The target is a DUF960 family protein from Vagococcus.

Target sequence: MFKNQDKRFITKGIDMRIPKEIQVVCWQLVDNLVKEKEVEVDYLQIFEFEKHQEEKLLITHRQEEPEYQKTYELKLEESIVNFDVSKLWLIDDGENQTMLLPTEY

Starting binder: QERYPVNRAYSEARLRRFLKAFIENSLEAERNRGAEYPSIAFSADDLRNLVRQMSVGLPAGVVQEMFREIDEKDVEMKPLAAQ

The two are predicted to dock like this:
């Protein structure tokens, strides 16, 4: 899962609402999971966001099967961490890897 | 659903701000070991790969400058190997 980095796409909702920096972080966290092999990588990767303080964002990276969850703190400029989306998905369908909002599924 | 390839063409100013922020997050992760929520940390190799992916269309000299900055900070981001 998520091994072919040349087949990565985003939806219009992601392009319009998620800062490029946050998109990159989410892709990199999945790549780190693939590289470290801590768990078998699920086809659905879930990212949840919570504004923690000024310029700080909590990012929870999780998957359902096998269960895995880690929460990180990210400090970036307020303009980057101040977006109005709390959740996104990464889905590998066997051919393409797509970042999307749950409402776009 | 219509899908767009991930965007790889960042302005120089935006990429420099991103790089600076991520170097600082990686240095902070070392300082905050044991915190409830660890800071996101990326290795120097990860940072170089991110710069390559985000720098399509930037002059090679600008990109090489960013690689040098990563190399300089790499010494600060690593604990000593014997420790």
């Amino acid at each position: 899962m998520f091994k072919n980095q040349d087949k990565r796409f985003i939806t219009k909702g992601i392009d319009m609402r998620i800062p490029k920096e946050i998109q990159v972080v989410c892709w990199q966290l999945v790549d780190n999971l693939v590289k470290e092999k801590e768990v078998e990588v699920d086809y659905l990767q879930i990212f949840e966001f919570e504004k923690h303080q000024e310029e700080k964002l909590l990012i929870t990276h999780r998957q359902e099967e096998p269960e895995y969850q880690k929460t990180y703190e990210l400090k970036l400029e307020e303009s980057i961490v101040n977006f109005d989306v709390s959740k996104l998905w990464l889905i590998d369908d066997g051919e393409n890897q797509t970042m999307l909002l749950p409402t776009e599924y | 659903q219509e899908r767009y390839p991930v965007n790889r063409a960042y302005s120089e100013a935006r990429l420099r701000r991103f790089l600076k922020a991520f170097i600082e997050n990686s240095l902070e992760a070392e300082r905050n070991r044991g915190a409830e929520y660890p800071s996101i940390a990326f290795s120097a190799d990860d940072l170089r790969n991110l710069v390559r992916q985000m720098s399509v269309g930037l002059p090679a000299g600008v990109v090489q400058e960013m690689f040098r900055e990563i190399d300089e900070k790499d010494v600060e981001m690593k604990p000593l190997a014997a420790q």

All structures and binding outcomes here are computed predictions, with no experimental measurement behind them.

The first step made two mutations in the binder, N7E in the N-terminal loop and D46L in helix 2. Asn7 had rested against the target's Lys20, and Asp46 had formed a salt bridge with its Lys35. Predicted binding was worse than that of the starting design, which remained the parent, the best design so far. Glu7 paired with Lys20, but Leu46 only grazed target Gln28 and Asn32. Removing an acid from that polar patch may have cost more than the new ion pair returned.

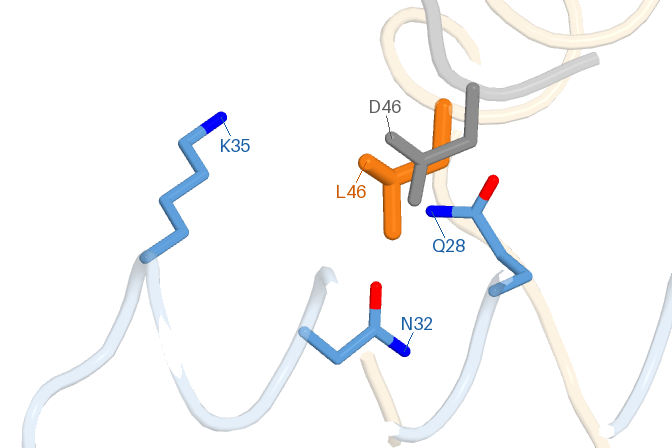
D46L beside target Gln28, Asn32 and Lys35, with the old side chain in gray, the new one in orange and target residues in blue. Here and below, any dashes link polar atoms that lie close in one sampled model; some don't hold up in repeat predictions, and the text doesn't count them.

Step two placed I40L and F42L in the loop before helix 2. Ile40 had touched target Tyr72 and Leu74 and shared a backbone hydrogen bond with Glu73, while Phe42 had leaned on target Gln28. The variant was predicted to bind no differently, and the parent stayed. Leu40 kept the backbone bond and traded Leu74 for target Leu29, while Leu42 made only faint contact. Both sites seemed to have some latitude among hydrophobic side chains.

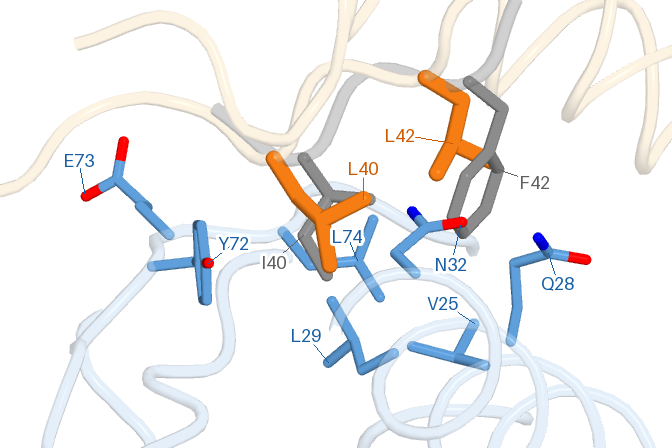
I40L and F42L near target Gln28, Leu29, Tyr72, Glu73 and Leu74.

Step three combined R8Y in the N-terminal loop with L50I in helix 2. The binder's Arg8 had hardly reached target Gln5 and Asp6, and Leu50 had sat against target Gln28. With these mutations, engagement was expected to be enhanced, and the variant became the parent. Tyr8 lay against target Lys20, Gln23, Val24 and Trp27, hydrogen bonding to Gln23 and Trp27, and Ile50 added contact with Val24. A ring with a polar tip suits such a mixed helical surface, although the two mutations were not separated and must share the credit.

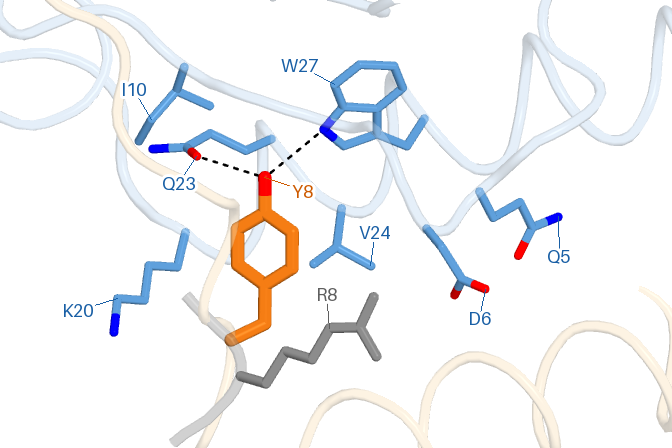
R8Y among target Gln5, Asp6, Lys20, Gln23, Val24 and Trp27.

Step four introduced S39N and F42R. In the parent, Ser39 had brushed target Glu73, and Phe42 had covered target Gln28 and Leu29. The pair pushed predicted binding sharply downward and was dropped. Arg42 formed a salt bridge with target Glu36 and Asn39 skimmed target Tyr72, but the binder's Pro38 and Ile40 lost their backbone hydrogen bonds to Glu73. The loop had probably shifted against the target's strand, a loss that the ion pair could not repay.

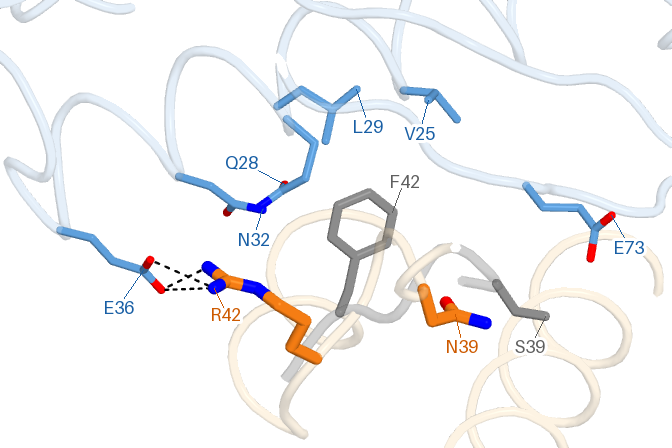
F42R and S39N near target Gln28, Leu29, Glu36 and Glu73.

Step five made the single mutation F22L in helix 1, where Phe22 had pressed on target Val25, Leu74 and Leu76. Relative to the parent, the modelled interaction was far stronger, and the mutation was carried forward. Leu22 only lightly touched Val25 and Leu74. Elsewhere, the backbone of binder Ala9 gained a hydrogen bond to target Lys20, and binder Tyr10 lost one to the backbone of target Glu21. The ring may have crowded the interface, but the contacts alone do not explain so large a gain.

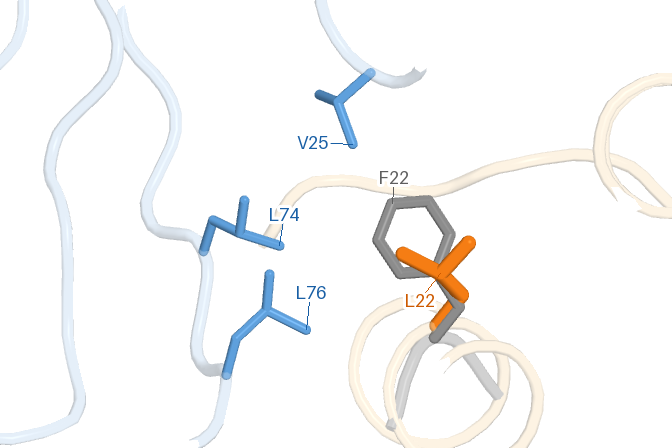
F22L facing target Val25, Leu74 and Leu76.

Step six was Y37I, at a loop position where the tyrosine had lain across target Leu58 and Thr71. Computed binding was on par with that of the parent, which was retained. Ile37 kept both partners and also reached target Tyr72 and Glu73. This strand surface apparently needed no aromatic ring, and the wider contact brought no evident benefit.

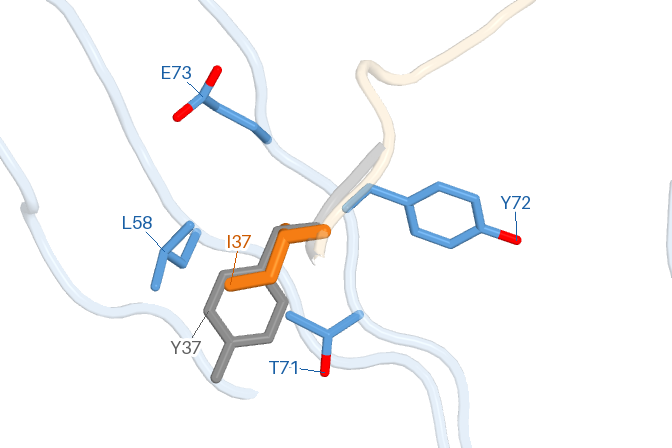
Y37I beside target Leu58, Thr71, Tyr72 and Glu73.

Step seven paired Y4L with D46H. Tyr4, in the N-terminal loop, had touched target Thr11 and Lys12 and bonded backbone to backbone with Ile10. Asp46 had hydrogen bonded to target Gln28 and Asn32 while pairing with Lys35. The variant was predicted to bind worse and was set aside. Leu4 kept the backbone bond but moved its side-chain contact to target Asp15. His46 merely rested on Asn32, and the loss of the aspartate's polar bonds is a plausible cause.

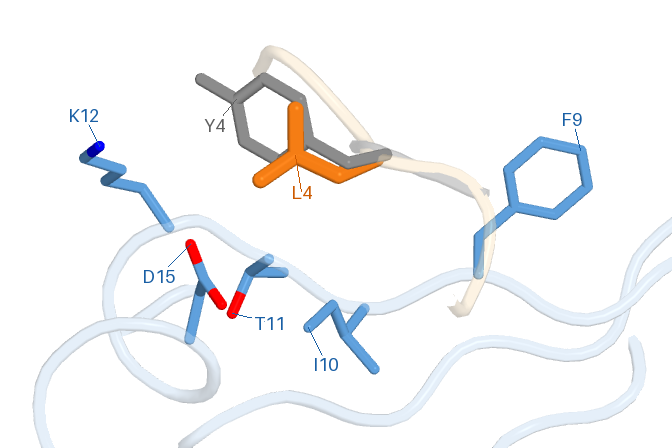
Y4L near target Ile10, Thr11, Lys12 and Asp15.

In step eight, V6I accompanied D46E. The binder's loop residue Val6 had nestled against target Arg8, Phe9 and Trp27, with a backbone hydrogen bond to that arginine, and Asp46 had held target Gln28, Asn32 and Lys35. Engagement was expected to be preserved, and the parent stood. Ile6 reproduced the valine's contacts. Glu46 lost the salt bridge but still touched Gln28 and hydrogen bonded to Asn32, suggesting that an acid able to bond in this patch mattered more than the particular pairing with Lys35.

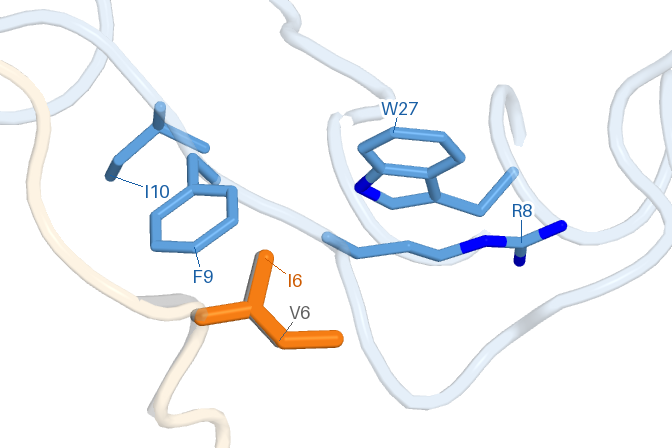
V6I against target Arg8, Phe9, Ile10 and Trp27.

Step nine joined N25D in helix 1 to D46H. Asn25 had touched target Lys75 and hydrogen bonded to its backbone, and Asp46 had the same polar partners as before. The mutations moved predicted binding downward and were not kept. Asp25 behaved like the asparagine, but His46 met target Gln28 and Asn32 without hydrogen bonding, and binder Ile40 lost its backbone bond to target Glu73. The histidine again looked the likelier cause, though it was never tested alone.

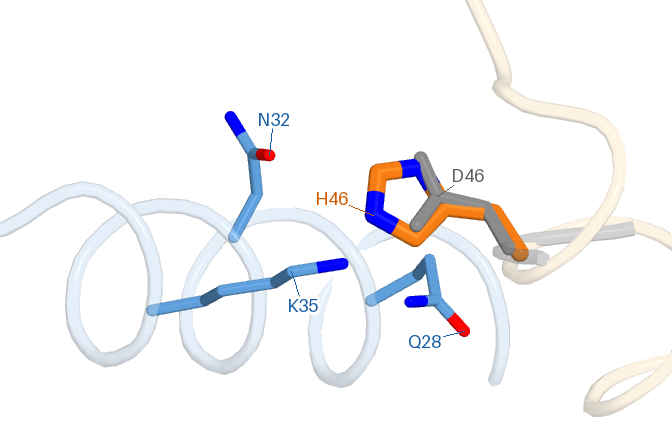
D46H beside target Gln28, Asn32 and Lys35.

Step ten tried Y8E with I40L. Tyr8 had been seated among target Lys20, Gln23, Val24 and Trp27, and Ile40 against target Leu29, Tyr72 and Leu74. The modelled interaction was weaker than in the parent, which stayed. Glu8 gave up the tyrosine's contacts and lay near the like charge of target Asp15, while the binder's Arg3, Pro5 and Val6 also lost interactions. Leu40 gave up only Leu29. Since I40L had been tolerated in step two, replacing the ring with an acid probably did most of the harm.

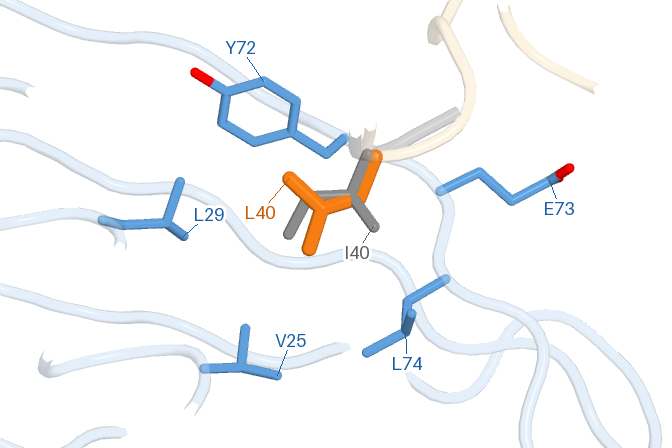
I40L near target Val25, Leu29, Tyr72, Glu73 and Leu74.

Step eleven combined I40M with M54L in helix 2. Ile40 had contacted target Leu29, Tyr72 and Leu74, and Met54 had rested on target Val24. Predicted binding was worse than that of the parent, and neither mutation was retained. Met40 reached further, to target Val25 and Ile59, whereas Leu54 scarcely met Val24. Either crowding at position 40 or the shorter reach at 54 could have been responsible.

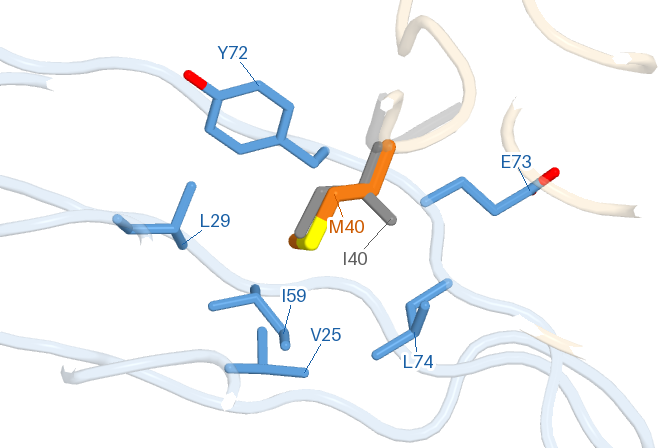
I40M among target Val25, Leu29, Ile59, Tyr72 and Leu74.

Step twelve made Y10V in the N-terminal loop and P79A in helix 3. Tyr10 had lain on target Lys20 and Glu21, hydrogen bonding to the latter, and Pro79 had no lasting contact with the target. The variant was predicted to bind better and became the parent. Val10 only grazed Lys20, and Ala79 remained off the interface, so the contacts do not explain the gain. An effect on the binder's own conformation is possible, as alanine generally suits a helix better than proline.

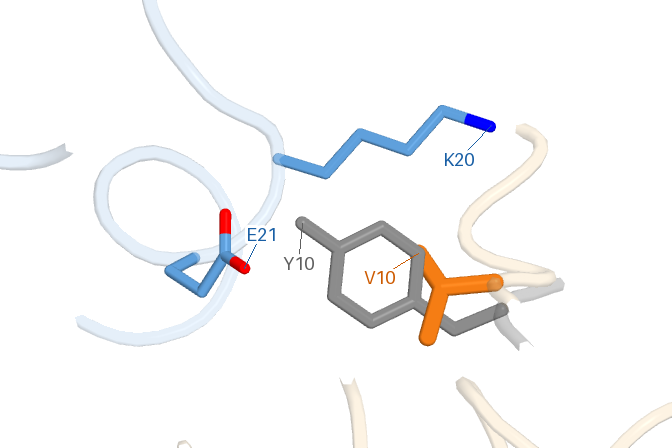
Y10V beside target Lys20 and Glu21.

Step thirteen brought together A21T in helix 1 and F42W. Ala21 had just reached target Lys75 and Leu76, and Phe42 had sat on target Val25 and Gln28. Engagement was expected to be maintained, and the parent was unchanged. Thr21 settled against Leu76 and Trp42 added target Leu29, but binder Phe18 came away from Val25 and Leu76. The gains and losses may have cancelled.

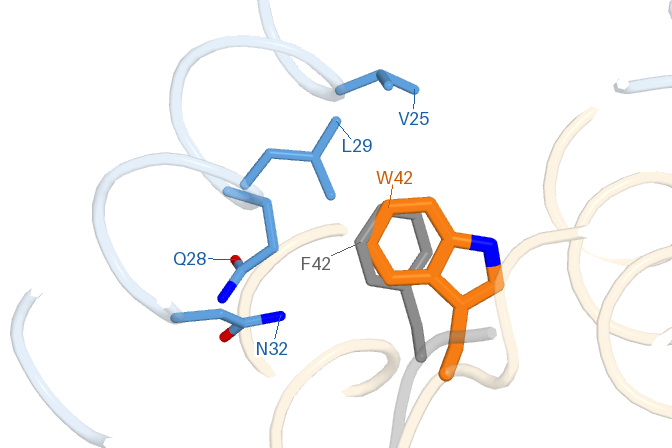
F42W near target Val25, Gln28, Leu29 and Asn32.

Step fourteen, Y37F, removed the hydroxyl from the ring that lay on target Leu58 and Thr71. It left predicted binding about where it was and was not carried forward. Phe37 touched the same residues, which suggested, as Y37I had, that nonpolar contact was sufficient here.

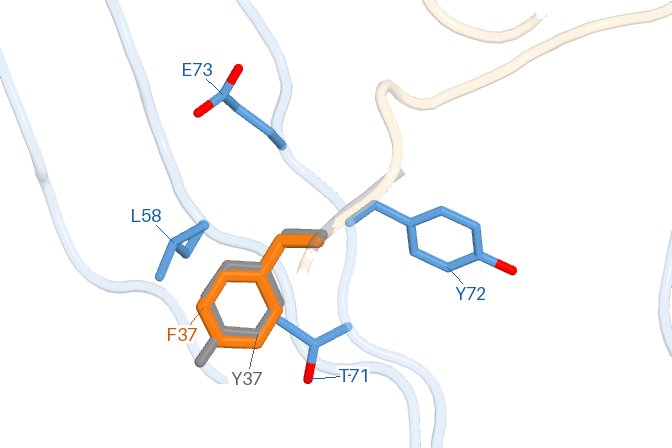
Y37F beside target Leu58, Thr71, Tyr72 and Glu73.

Step fifteen put E2K and N7H in the N-terminal loop. Glu2 had skirted target Ile10, Thr11 and Lys12, and Asn7 had hydrogen bonded through its backbone to target Lys20. The computed interaction was neither stronger nor weaker, so the parent remained. Lys2 stayed peripheral and His7 kept the backbone bond, so neither side chain appeared to contribute much.

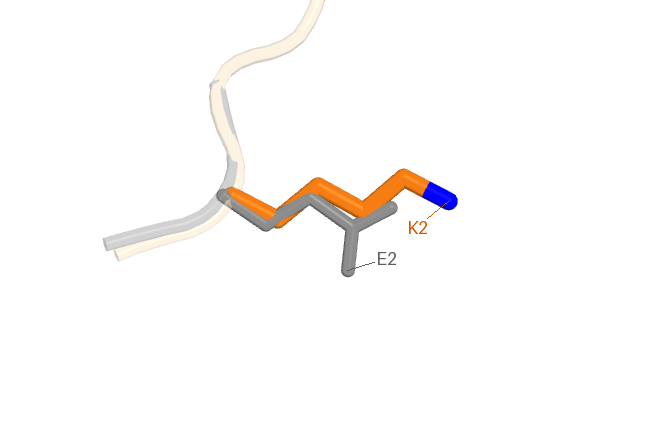
E2K, with no target residue close enough to be drawn.

Step sixteen was A9Y, in the same loop, where the alanine's backbone had hydrogen bonded to target Lys20. Predicted binding was level with that of the parent, which was kept. Tyr9 preserved that bond and added no contact, presumably because its ring found no target surface to lie on.

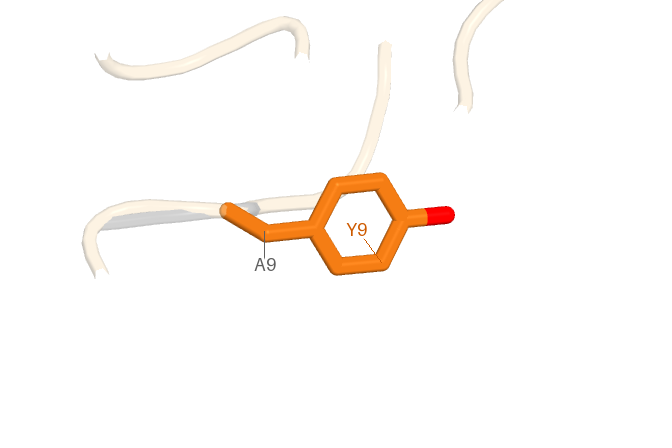
A9Y, with no target residue near enough to appear.

Step seventeen paired Y4L with P5F. Tyr4 had lain along target Ile10, Thr11 and Lys12, and Pro5 against target Phe9. The variant was predicted to bind about as well as the parent and did not replace it. Leu4 kept its backbone bond to Ile10 and touched target Asp15, while Phe5 met target Asp6 as well as Phe9. The backbone pairing may be what mattered at position 4, although Phe5 could have masked a loss.

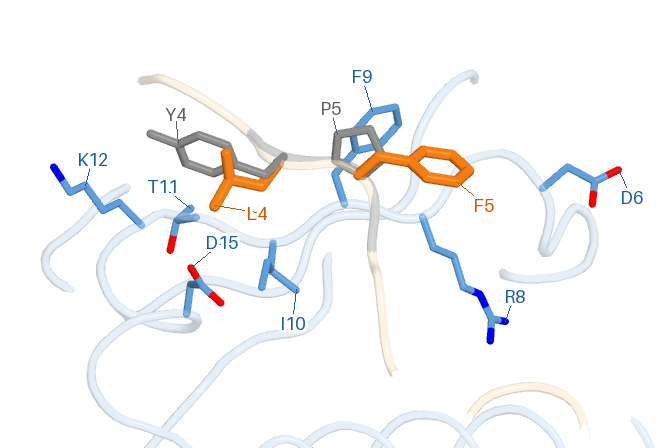
Y4L and P5F near target Asp6, Phe9, Ile10, Thr11, Lys12 and Asp15.

The best design overall was the parent from step twelve, carrying R8Y, Y10V, F22L, L50I and P79A. It was predicted to bind far better than the starting design, and its interface was modelled with confidence.

Final binder: QERYPVNYAVSEARLRRFLKALIENSLEAERNRGAEYPSIAFSADDLRNIVRQMSVGLPAGVVQEMFREIDEKDVEMKALAAQ

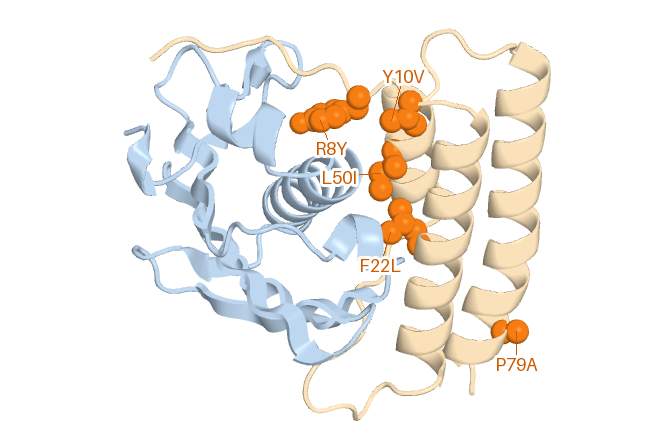
The whole final complex, with the target in pale blue, the binder in pale orange and the side chains that differ from the start as orange spheres.

The predictions favor a binder that pairs its backbone with the target's strands, through binder positions 4 and 6 to target Ile10 and Arg8, and through 38 and 40 to target Glu73. Along the target's helix, they favor a tyrosine at binder position 8 for Gln23 and Trp27, and an acid at 46 for the polar patch around Asn32. The best design also covered target Val24 with Ile50 and Met54, set Phe18 against target Val25 and Leu76, and paired Arg3, Arg14 and Arg17 with target Asp93, Glu21 and Glu77, though Phe18 and these arginines were never varied.

The clearest single preference is for leucine over phenylalanine at binder position 22, and Val10 with Ala79 is favored as a pair. Positions 37 and 42 accept a range of hydrophobic side chains, 40 takes isoleucine or leucine, and 2, 7 and 9 appear permissive. On the evidence of paired mutations, the predictions argue against an acid at 8, arginine at 42, leucine or histidine at 46, and Met40 together with Leu54. They also disfavor new side-chain contacts that come at the expense of the backbone pairing.